# Reading the interface between a minibinder and PleD

The starting design is an 86-residue helical minibinder set against the response regulator PleD from Paeniclostridium sordellii. Every structure and binding outcome here comes from computation, not experiment.

Target sequence: MTNLYNRKYLDYYMKKNKKHIVNNNISVILTDIDYFKNYNDSYGHIKGDKVIKEVANSIIENIKNYGIAIRYGGEEIVIVLPNTNIDEAKIIANKIQSSISEKNIEHKHSNVSDKLTISMGVYSKVYLYNDNIYSIIDNADKALYKAKSNGKNRYEIH

Starting binder: GETFLDQLREGYASPNPRYRAFYRRFFAEHRAVVETEDDDAIFAAFRAFVDANWDDYLAAEREVVAENFGGPVELVEYPLRFWRPR

Co-folded model of the target and the binder:
């Protein structure tokens, strides 16, 4: 469906690149499509799948050389950016937000906008030898929850 | 945790023939440094080996990704940027 790696690739990627990643900054951005259940209910599953693909493509274009994008759930995409500090991650998050906004995708059943939007959670830290990428993603999820609670269509940092 | 040598041993034992052959070639050509079990020295040697054999490495990685992980196989080079700094 999407042009995204699966969750198994995340484990492979982290393991393969561990020597390059350890003791450097890593950033994670967790994304979720705002009111996506309403979108599918209103426009149908086929259009919903196309939207996921368009969001995925926007993400891939903005991270190409710096990390990976993983389909983490139905409409959740995890972006892993080794050697990337919080300021760099914010720039990438802003570019992704702008890229999706520029697609001008209609969403008349969103409570945020008449266009499709996404919410994002950002977390950055120095990756230690014994760190677990899933714990880092959990912290990005706390930021994503905050973005949704603060009105959606934004990123937050934890 | 796992050492870098442990990771290379997984490649040596890979079920994918091209991937396995690449890693087994490294072990055959760099036995002396591997036998030191000096993880930093082994890492430096493997990085140099990948850089010197980039096209073979990329082809092997694309096969493993296509078989197991989905995603944009033609873009596999971007996640591998660590292994080729130029």
């Amino acid at each position: 469906m999407t042009n995204l790696y699966n969750r198994k690739y995340l484990d492979y990627y982290m393991k393969k690149n561990k020597k390059h990643i350890v003791n450097n900054n890593i950033s994670v951005i967790l994304t979720d499509i705002d009111y996506f259940k309403n979108y599918n209910d209103s426009y149908g599953h086929i259009k919903g799948d196309k939207v996921i693909k368009e969001v995925a493509n926007s993400i891939i274009e903005n991270i190409k050389n710096y990390g990976i994008a993983i389909r983490y759930g139905g409409e959740e995409i995890v972006i892993v950016l080794p050697n990337t500090n919080i300021d760099e991650a914010k720039i990438i998050a802003n570019k992704i937000q702008s890229s999706i906004s520029e697609k001008n995708i209609e969403h008349k059943h969103s409570n945020v906008s008449d266009k499709l939007t996404i919410s994002m959670g950002v977390y950055s830290k120095v990756y230690l030898y014994n760190d677990n990428i899933y714990s880092i993603i959990d912290n990005a999820d706390k930021a994503l929850y905050k973005a949704k609670s603060n009105g959606k269509n934004r990123y937050e940092i934890h | 945790g796992e050492t870098f040598l442990d990771q290379l041993r997984e490649g040596y034992a890979s079920p994918n023939p091209r991937y396995r052959a690449f890693y087994r070639r490294f072990f055959a050509e760099h036995r002396a440094v591997v036998e030191t079990e000096d993880d930093d020295a082994i890492f430096a040697a493997f990085r140099a080996f990948v850089d010197a054999n980039w096209d073979d490495y990329l082809a092997a990685e694309r096969e493993v990704v296509a078989e197991n992980f989905g995603g944009p196989v033609e873009l596999v080079e971007y996640p591998l940027r660590f292994w080729r700094p130029r």

The binder lies along a target helix rich in lysine and tyrosine. Binder E2 and E10 form salt bridges with target K15, binder E61 with target K16, and binder D39 and D40 with target K19. Binder F69 rests against target K8, Y9 and Y12, while binder helix 5 reaches from target Y5 and N65 to N17 and H20.

Each variant is made from the template, the best design so far, and compared with it. All mutations are in the binder.

## Helix 5 and the loop before it

R81L replaces a helix 5 arginine that hydrogen-bonds to the backbone of target N65. The variant's affinity probably sinks far below the starting design's. The leucine only grazes target N17, the binder shifts, and distant contacts disappear, including the salt bridge from binder E2 to target K15. Leucine's side chain cannot donate a hydrogen bond, so the arginine may have been holding this design in register.

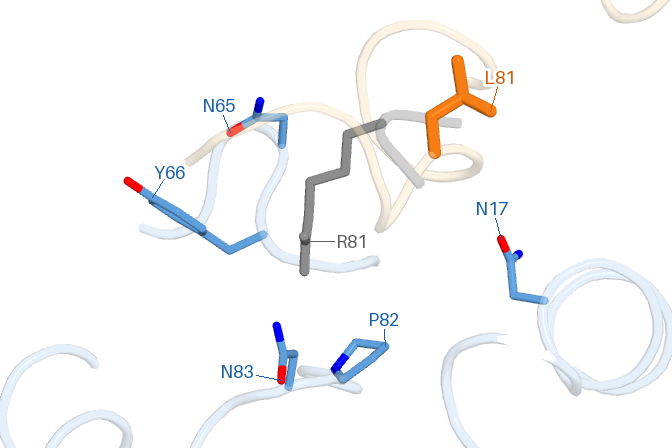
R81L near target N17, N65 and Y66, with the old side chain in gray, the new one in orange and target residues in blue. Only one of the repeated predictions is pictured each time, with dashes for its possible hydrogen bonds; only those that persist from model to model count as bonds in the text.

P79H+F82Y alters a proline packed against target Y5, Y13 and I68, and a phenylalanine packed against target N17, H20 and P82. Predicted affinity goes up, and this variant becomes the template. Binder H79 stays against target Y5 and I68 and hydrogen-bonds to Y5, while binder Y82 keeps its packing and bonds to target N83. Rings with polar groups plausibly suit this partly polar surface, though neither mutation can be credited alone.

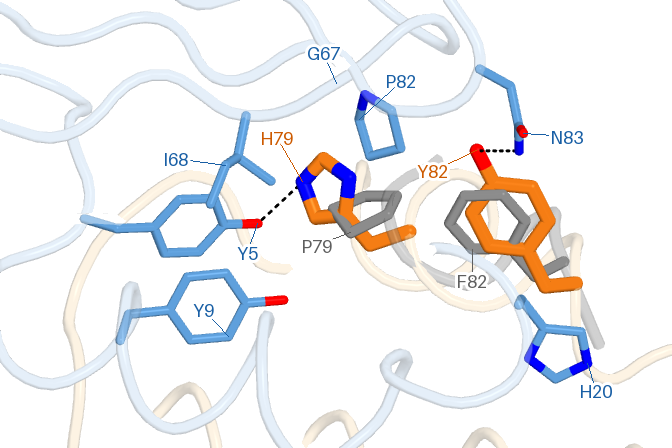
P79H+F82Y among target Y5, H20, I68, P82 and N83.

E10R+R81L combines a charge reversal in helix 1, where the glutamate pairs with target K15, with replacement of the arginine bonded to the backbone of target N65. Modelled binding worsens sharply, and no reliable bound arrangement emerges. Arginine at position 10 could repel the target lysine, but R81L was already damaging by itself, so the share due to E10R is unknown.

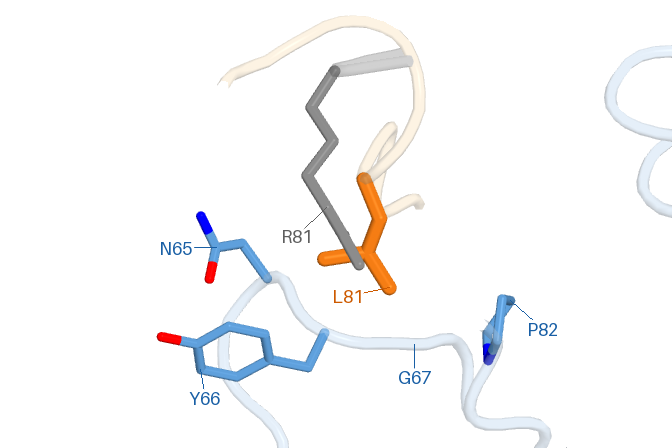
R81L beside target N65, Y66, G67 and P82.

N68A+P72L changes an asparagine whose backbone bonds to target N6 and a loop proline that lies against target N3 and Y5. In the model, the pair appears to compromise binding severely. The alanine merely brushes target K8, and the leucine makes only glancing contact with target Y5, N6 and Y9. Farther away, binder W83 loses its packing on target H20. Proline restricts the backbone, so its removal may loosen the loop, although the alanine could also contribute.

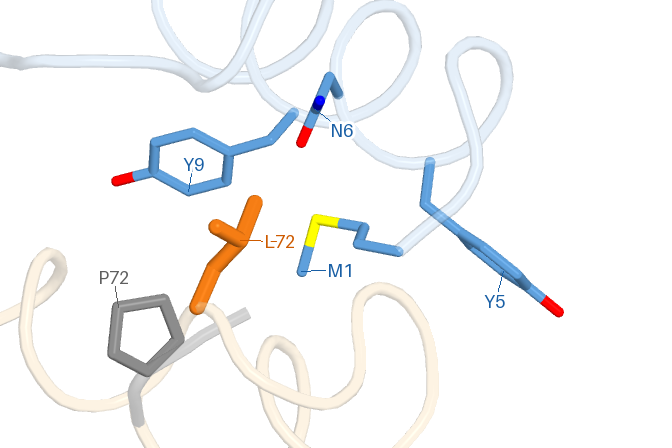
P72L near target Y5, N6 and Y9, with the earlier binder overlaid on the new pose.

## Helix 4 and its neighbors

R62K exchanges one positive side chain for another at a helix 4 position with no lasting target contact. The predicted affinity it confers exceeds the template's, and the mutation is carried forward. The lysine has no lasting contact either, but the packing nearby changes: binder V65 meets target Y9, binder F69 meets target Y5, and binder L75 meets target I60. Backbone bonds to target N6 are lost. The effect seems indirect, and the contacts do not reveal how it arises.

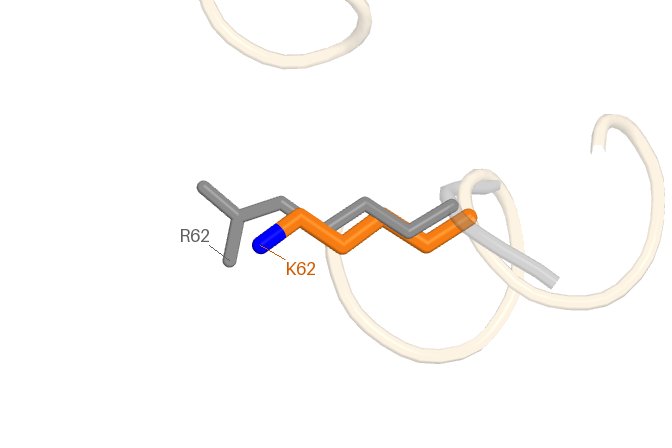
R62K, with no target residue close enough to be drawn.

Q7Y+E61W+F69W puts large aromatics at three sites. Binder Q7 lies against target K15, binder E61 bonds to target Y12 and pairs with K16, and binder F69 nestles among target Y5, K8, Y9 and Y12. This variant is likely to bind far less avidly than the template, and the model cannot place it with confidence. Both the lost negative charge and crowding by the larger rings are plausible causes.

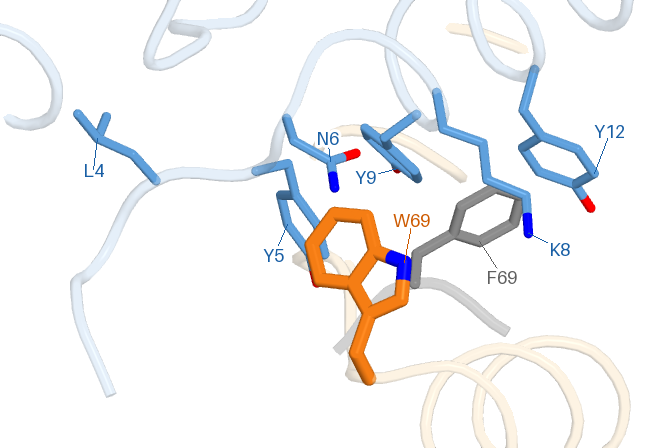
F69W among target Y5, K8, Y9 and Y12, with the variant superimposed on the template's pose.

## Around target H20 and the tyrosines

R47K+G70F+Y82L changes an arginine that skims target H20, a glycine that skims target Y5, and the tyrosine that packs against target N17, H20, P82 and N83 while bonding to the last two. Affinity probably rises above the template's, and all three mutations are kept. Binder K47 now packs against target H20, whereas binder F70 hardly reaches target L4 and Y5. Binder L82 retains the packing on target N17, H20 and P82 and bonds to H20 through its backbone. Binder R81 also regains its bond to target N65. A closer fit around the target histidine may explain the gain, and the tyrosine hydroxyl seems dispensable in this combination.

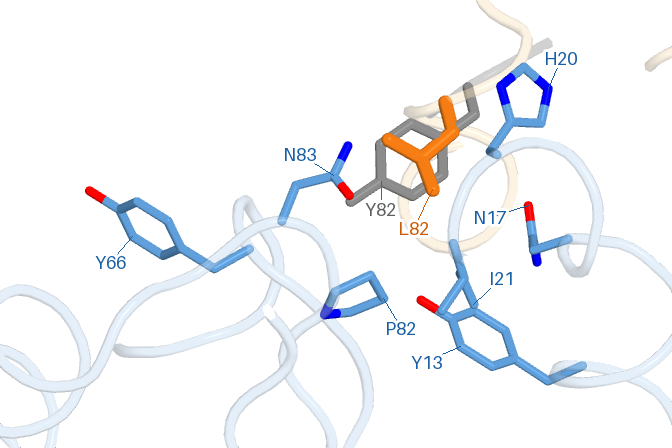
Y82L beside target N17, H20, P82 and N83.

K47S+H79D+L82A shortens the lysine and leucine that flank target H20, along with the histidine that now lies against target Y5, Y9, Y13 and I68 and bonds to Y9. Predicted affinity goes down steeply, with no dependable pose. The smaller side chains probably leave gaps, and aspartate would bring a charge into a largely aromatic patch. Their separate costs cannot be told apart.

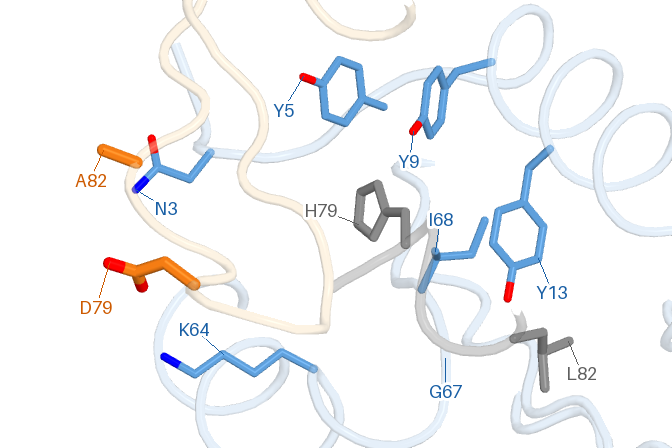
H79D+L82A, with target Y5, Y9, Y13 and I68 drawn and the variant placed on the template's pose.

Y57E+F69Y replaces a tyrosine hydrogen-bonded to target K16 and adds a hydroxyl to the phenylalanine lying among target Y5, K8, Y9 and Y12. Computed binding worsens greatly, and the variant finds no convincing seat. Glutamate might seem a natural partner for lysine, but it is shorter than tyrosine and lacks the ring's packing surface. Alternatively, the new hydroxyl at position 69 may have no room.

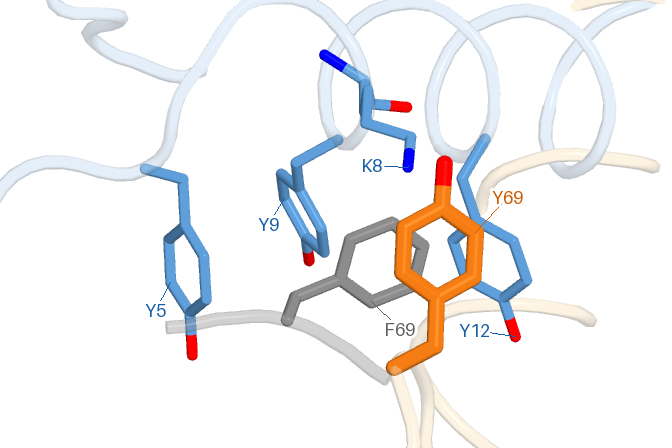
F69Y among target Y5, K8, Y9 and Y12, shown in the template's pose.

F43K substitutes lysine for a helix 3 phenylalanine that packs against target K19 and H20. According to the prediction, it compromises binding badly, leaving the binder's position uncertain. This single mutation points to a need for nonpolar bulk: a ring can cover the hydrocarbon stem of target K19, whereas lysine brings a like charge close to it. The phenylalanine may also support the binder's own fold.

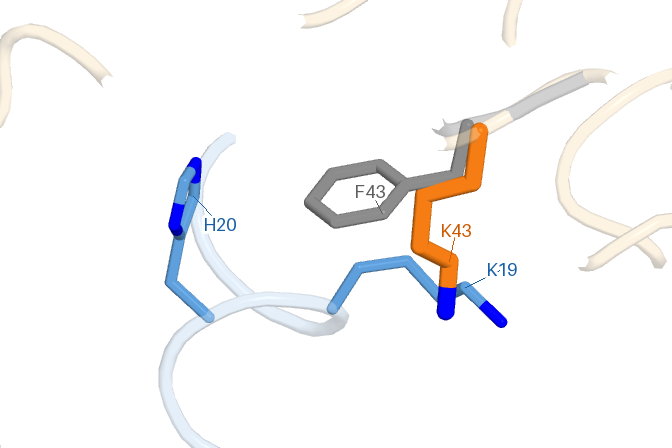
F43K facing target K19 and H20, with the variant overlaid on the template's pose.

K47W changes the helix 3 lysine lying against target H20. The affinity it confers is predicted to trail the template's by a wide margin. Tryptophan still packs on that histidine, and binder L82 gains contact with target N65 and Y66. However, binder H79 leaves target Y13, and binder R81 loses its bond to target N65. The rigid indole may nudge helix 5 out of place, so keeping a local contact need not preserve the overall fit.

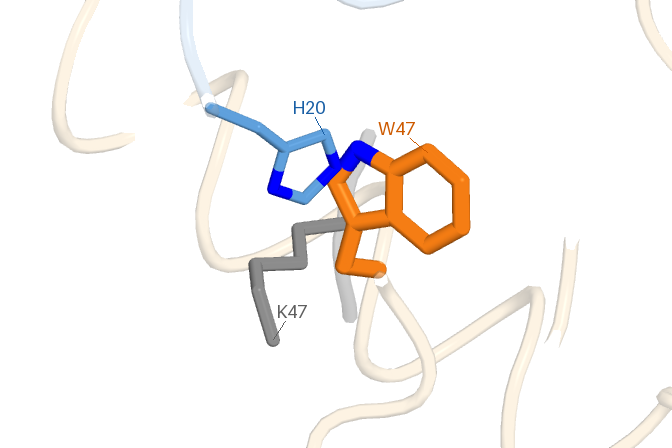
K47W next to target H20.

## Along the target's lysines

G1N+E2R alters the binder's N terminus, where the glycine lightly touches target Y129 and the glutamate forms a salt bridge with target K15. The variant is expected to bind much less avidly than the template, and no trustworthy complex results. Turning attraction to the lysine into repulsion is the likelier cause, though this pair alone cannot establish that.

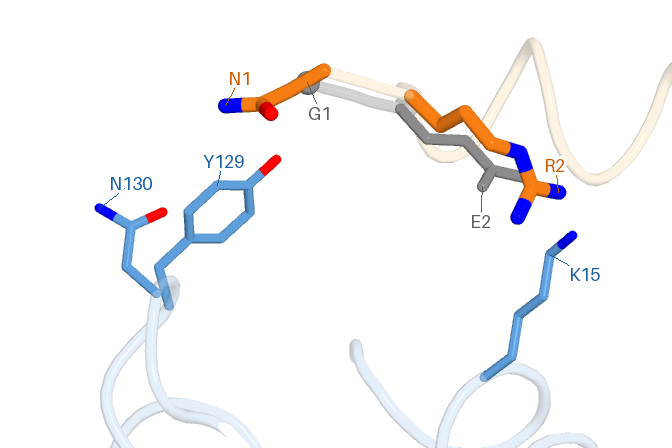
G1N+E2R near target K15, Y129 and N130, shown in the template's pose.

E10K+Y19R+V65L changes another partner of target K15, a helix 2 tyrosine bonded to target K16, and a valine packed against target Y5, Y9 and Y12. Affinity probably falls far below the template's, and the pose is unresolved. New positive charges would face target lysines, while leucine might overfill the valine's space. The result is consistent with that of E10R, but neither variant isolates position 10.

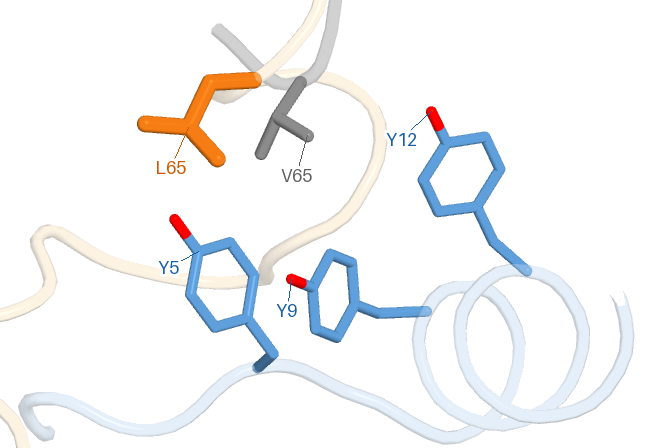
V65L against target Y5, Y9 and Y12, with the variant set on the template's pose.

E61D+G71L shortens the glutamate that links target Y12 and K16, and enlarges a loop glycine just within reach of target Y5. Predicted affinity drops heavily, without a credible bound structure. Aspartate preserves the charge but may be too short to reach both partners. Leucine could equally disturb a turn that relies on glycine's flexibility.

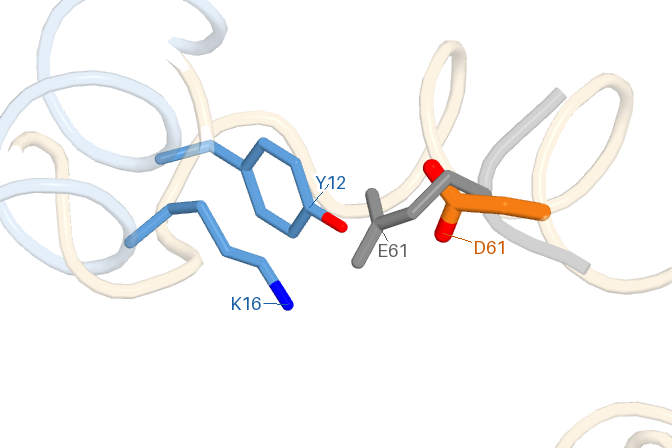
E61D beside target Y12 and K16, superimposed on the template's pose.

E2R by itself reverses the charge of a glutamate paired with target K15. Modelled binding worsens markedly, and again the binder cannot be placed reliably. This mutation is therefore sufficient for a large predicted loss without G1N. Repulsion from the lysine is the simplest reading, and suggests that charge matters even at the end of the chain.

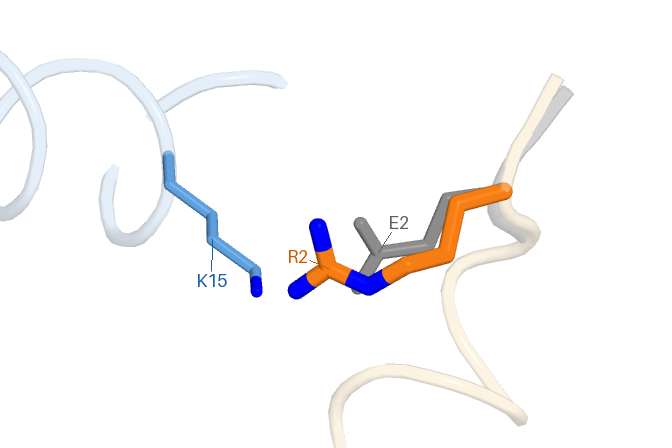
E2R near target K15, with the variant placed on the template's pose.

Q7Y+H79R replaces the glutamine resting against target K15 and the histidine lodged among target Y5, Y9, Y13 and I68. The pair appears, in the model, to compromise binding severely, and yields no settled pose. A long, charged arginine may fit poorly where a compact ring sat. Yet Q7Y also belongs to an earlier variant with a large predicted loss, so the tyrosine remains a suspect.

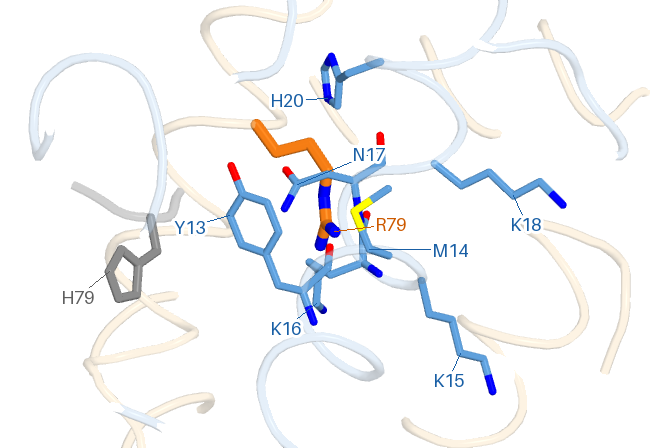
The Q7Y+H79R variant on the template's pose, in a close-up of H79R with target Y13, K16, N17 and H20.

## The flanks of the site

D39E+Y78R lengthens an aspartate paired with target K19 and replaces a tyrosine packed against target K64. The resulting affinity is predicted to roughly equal the template's, and neither mutation is adopted. Binder E39 makes only slight contact with target K19, while binder R78 bonds to the backbone of target I60 and lies against N65. The new contacts may offset the lost ones, or both positions may simply be tolerant.

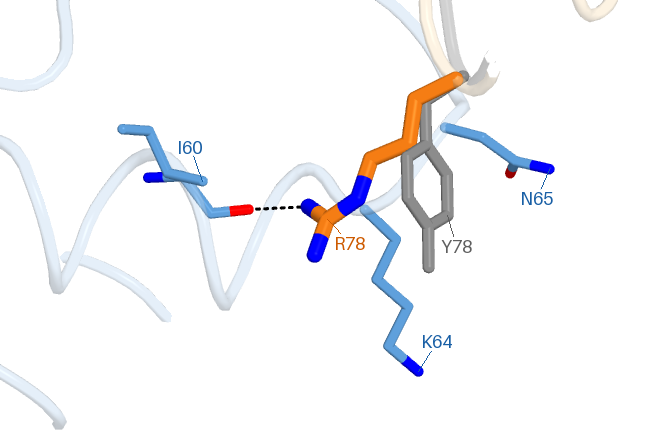
Y78R near target I60, K64 and N65.

## The interface as a whole

The best design overall carries R47K+R62K+G70F+P79H+F82L, with position 82 having passed through tyrosine. It is predicted to bind far better than the starting design, with a confidently modelled interface.

Final binder: GETFLDQLREGYASPNPRYRAFYRRFFAEHRAVVETEDDDAIFAAFKAFVDANWDDYLAAEKEVVAENFFGPVELVEYHLRLWRPR

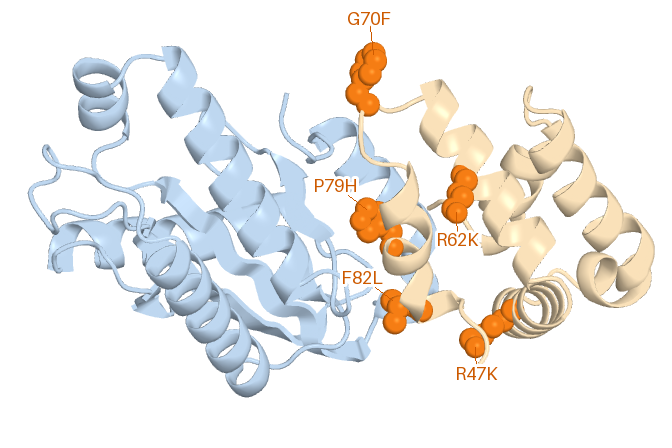
The final complex, with the target in pale blue, the binder in pale orange and side chains that differ from the start as orange spheres.

The predictions favor acidic and hydrogen-bonding partners for the target's lysines. Binder E2 and E10 serve target K15, binder Y19, Y23, Y57 and E61 serve target K16, and binder D39 and D40 serve target K19. Binder F43 supplies a nonpolar ring against target K19 and H20.

Against the target's tyrosines, the favored side chains are compact and closely fitted: binder V65, F69, P72 and H79, although their substitutions were all made alongside other mutations. Around target H20, the model favors flexible K47, nonpolar L82 and the retained W83, with binder R81 donating a hydrogen bond to the backbone of target N65. Binder K62 is preferred to arginine for reasons the contacts leave open.

The clearest changes to avoid, each predicted to be costly alone, are arginine at binder position 2, lysine at 43, tryptophan at 47 and leucine at 81. More broadly, the predictions favor keeping positive charge away from target K15, K16 and K19, and preserving side-chain size where the fit is already close.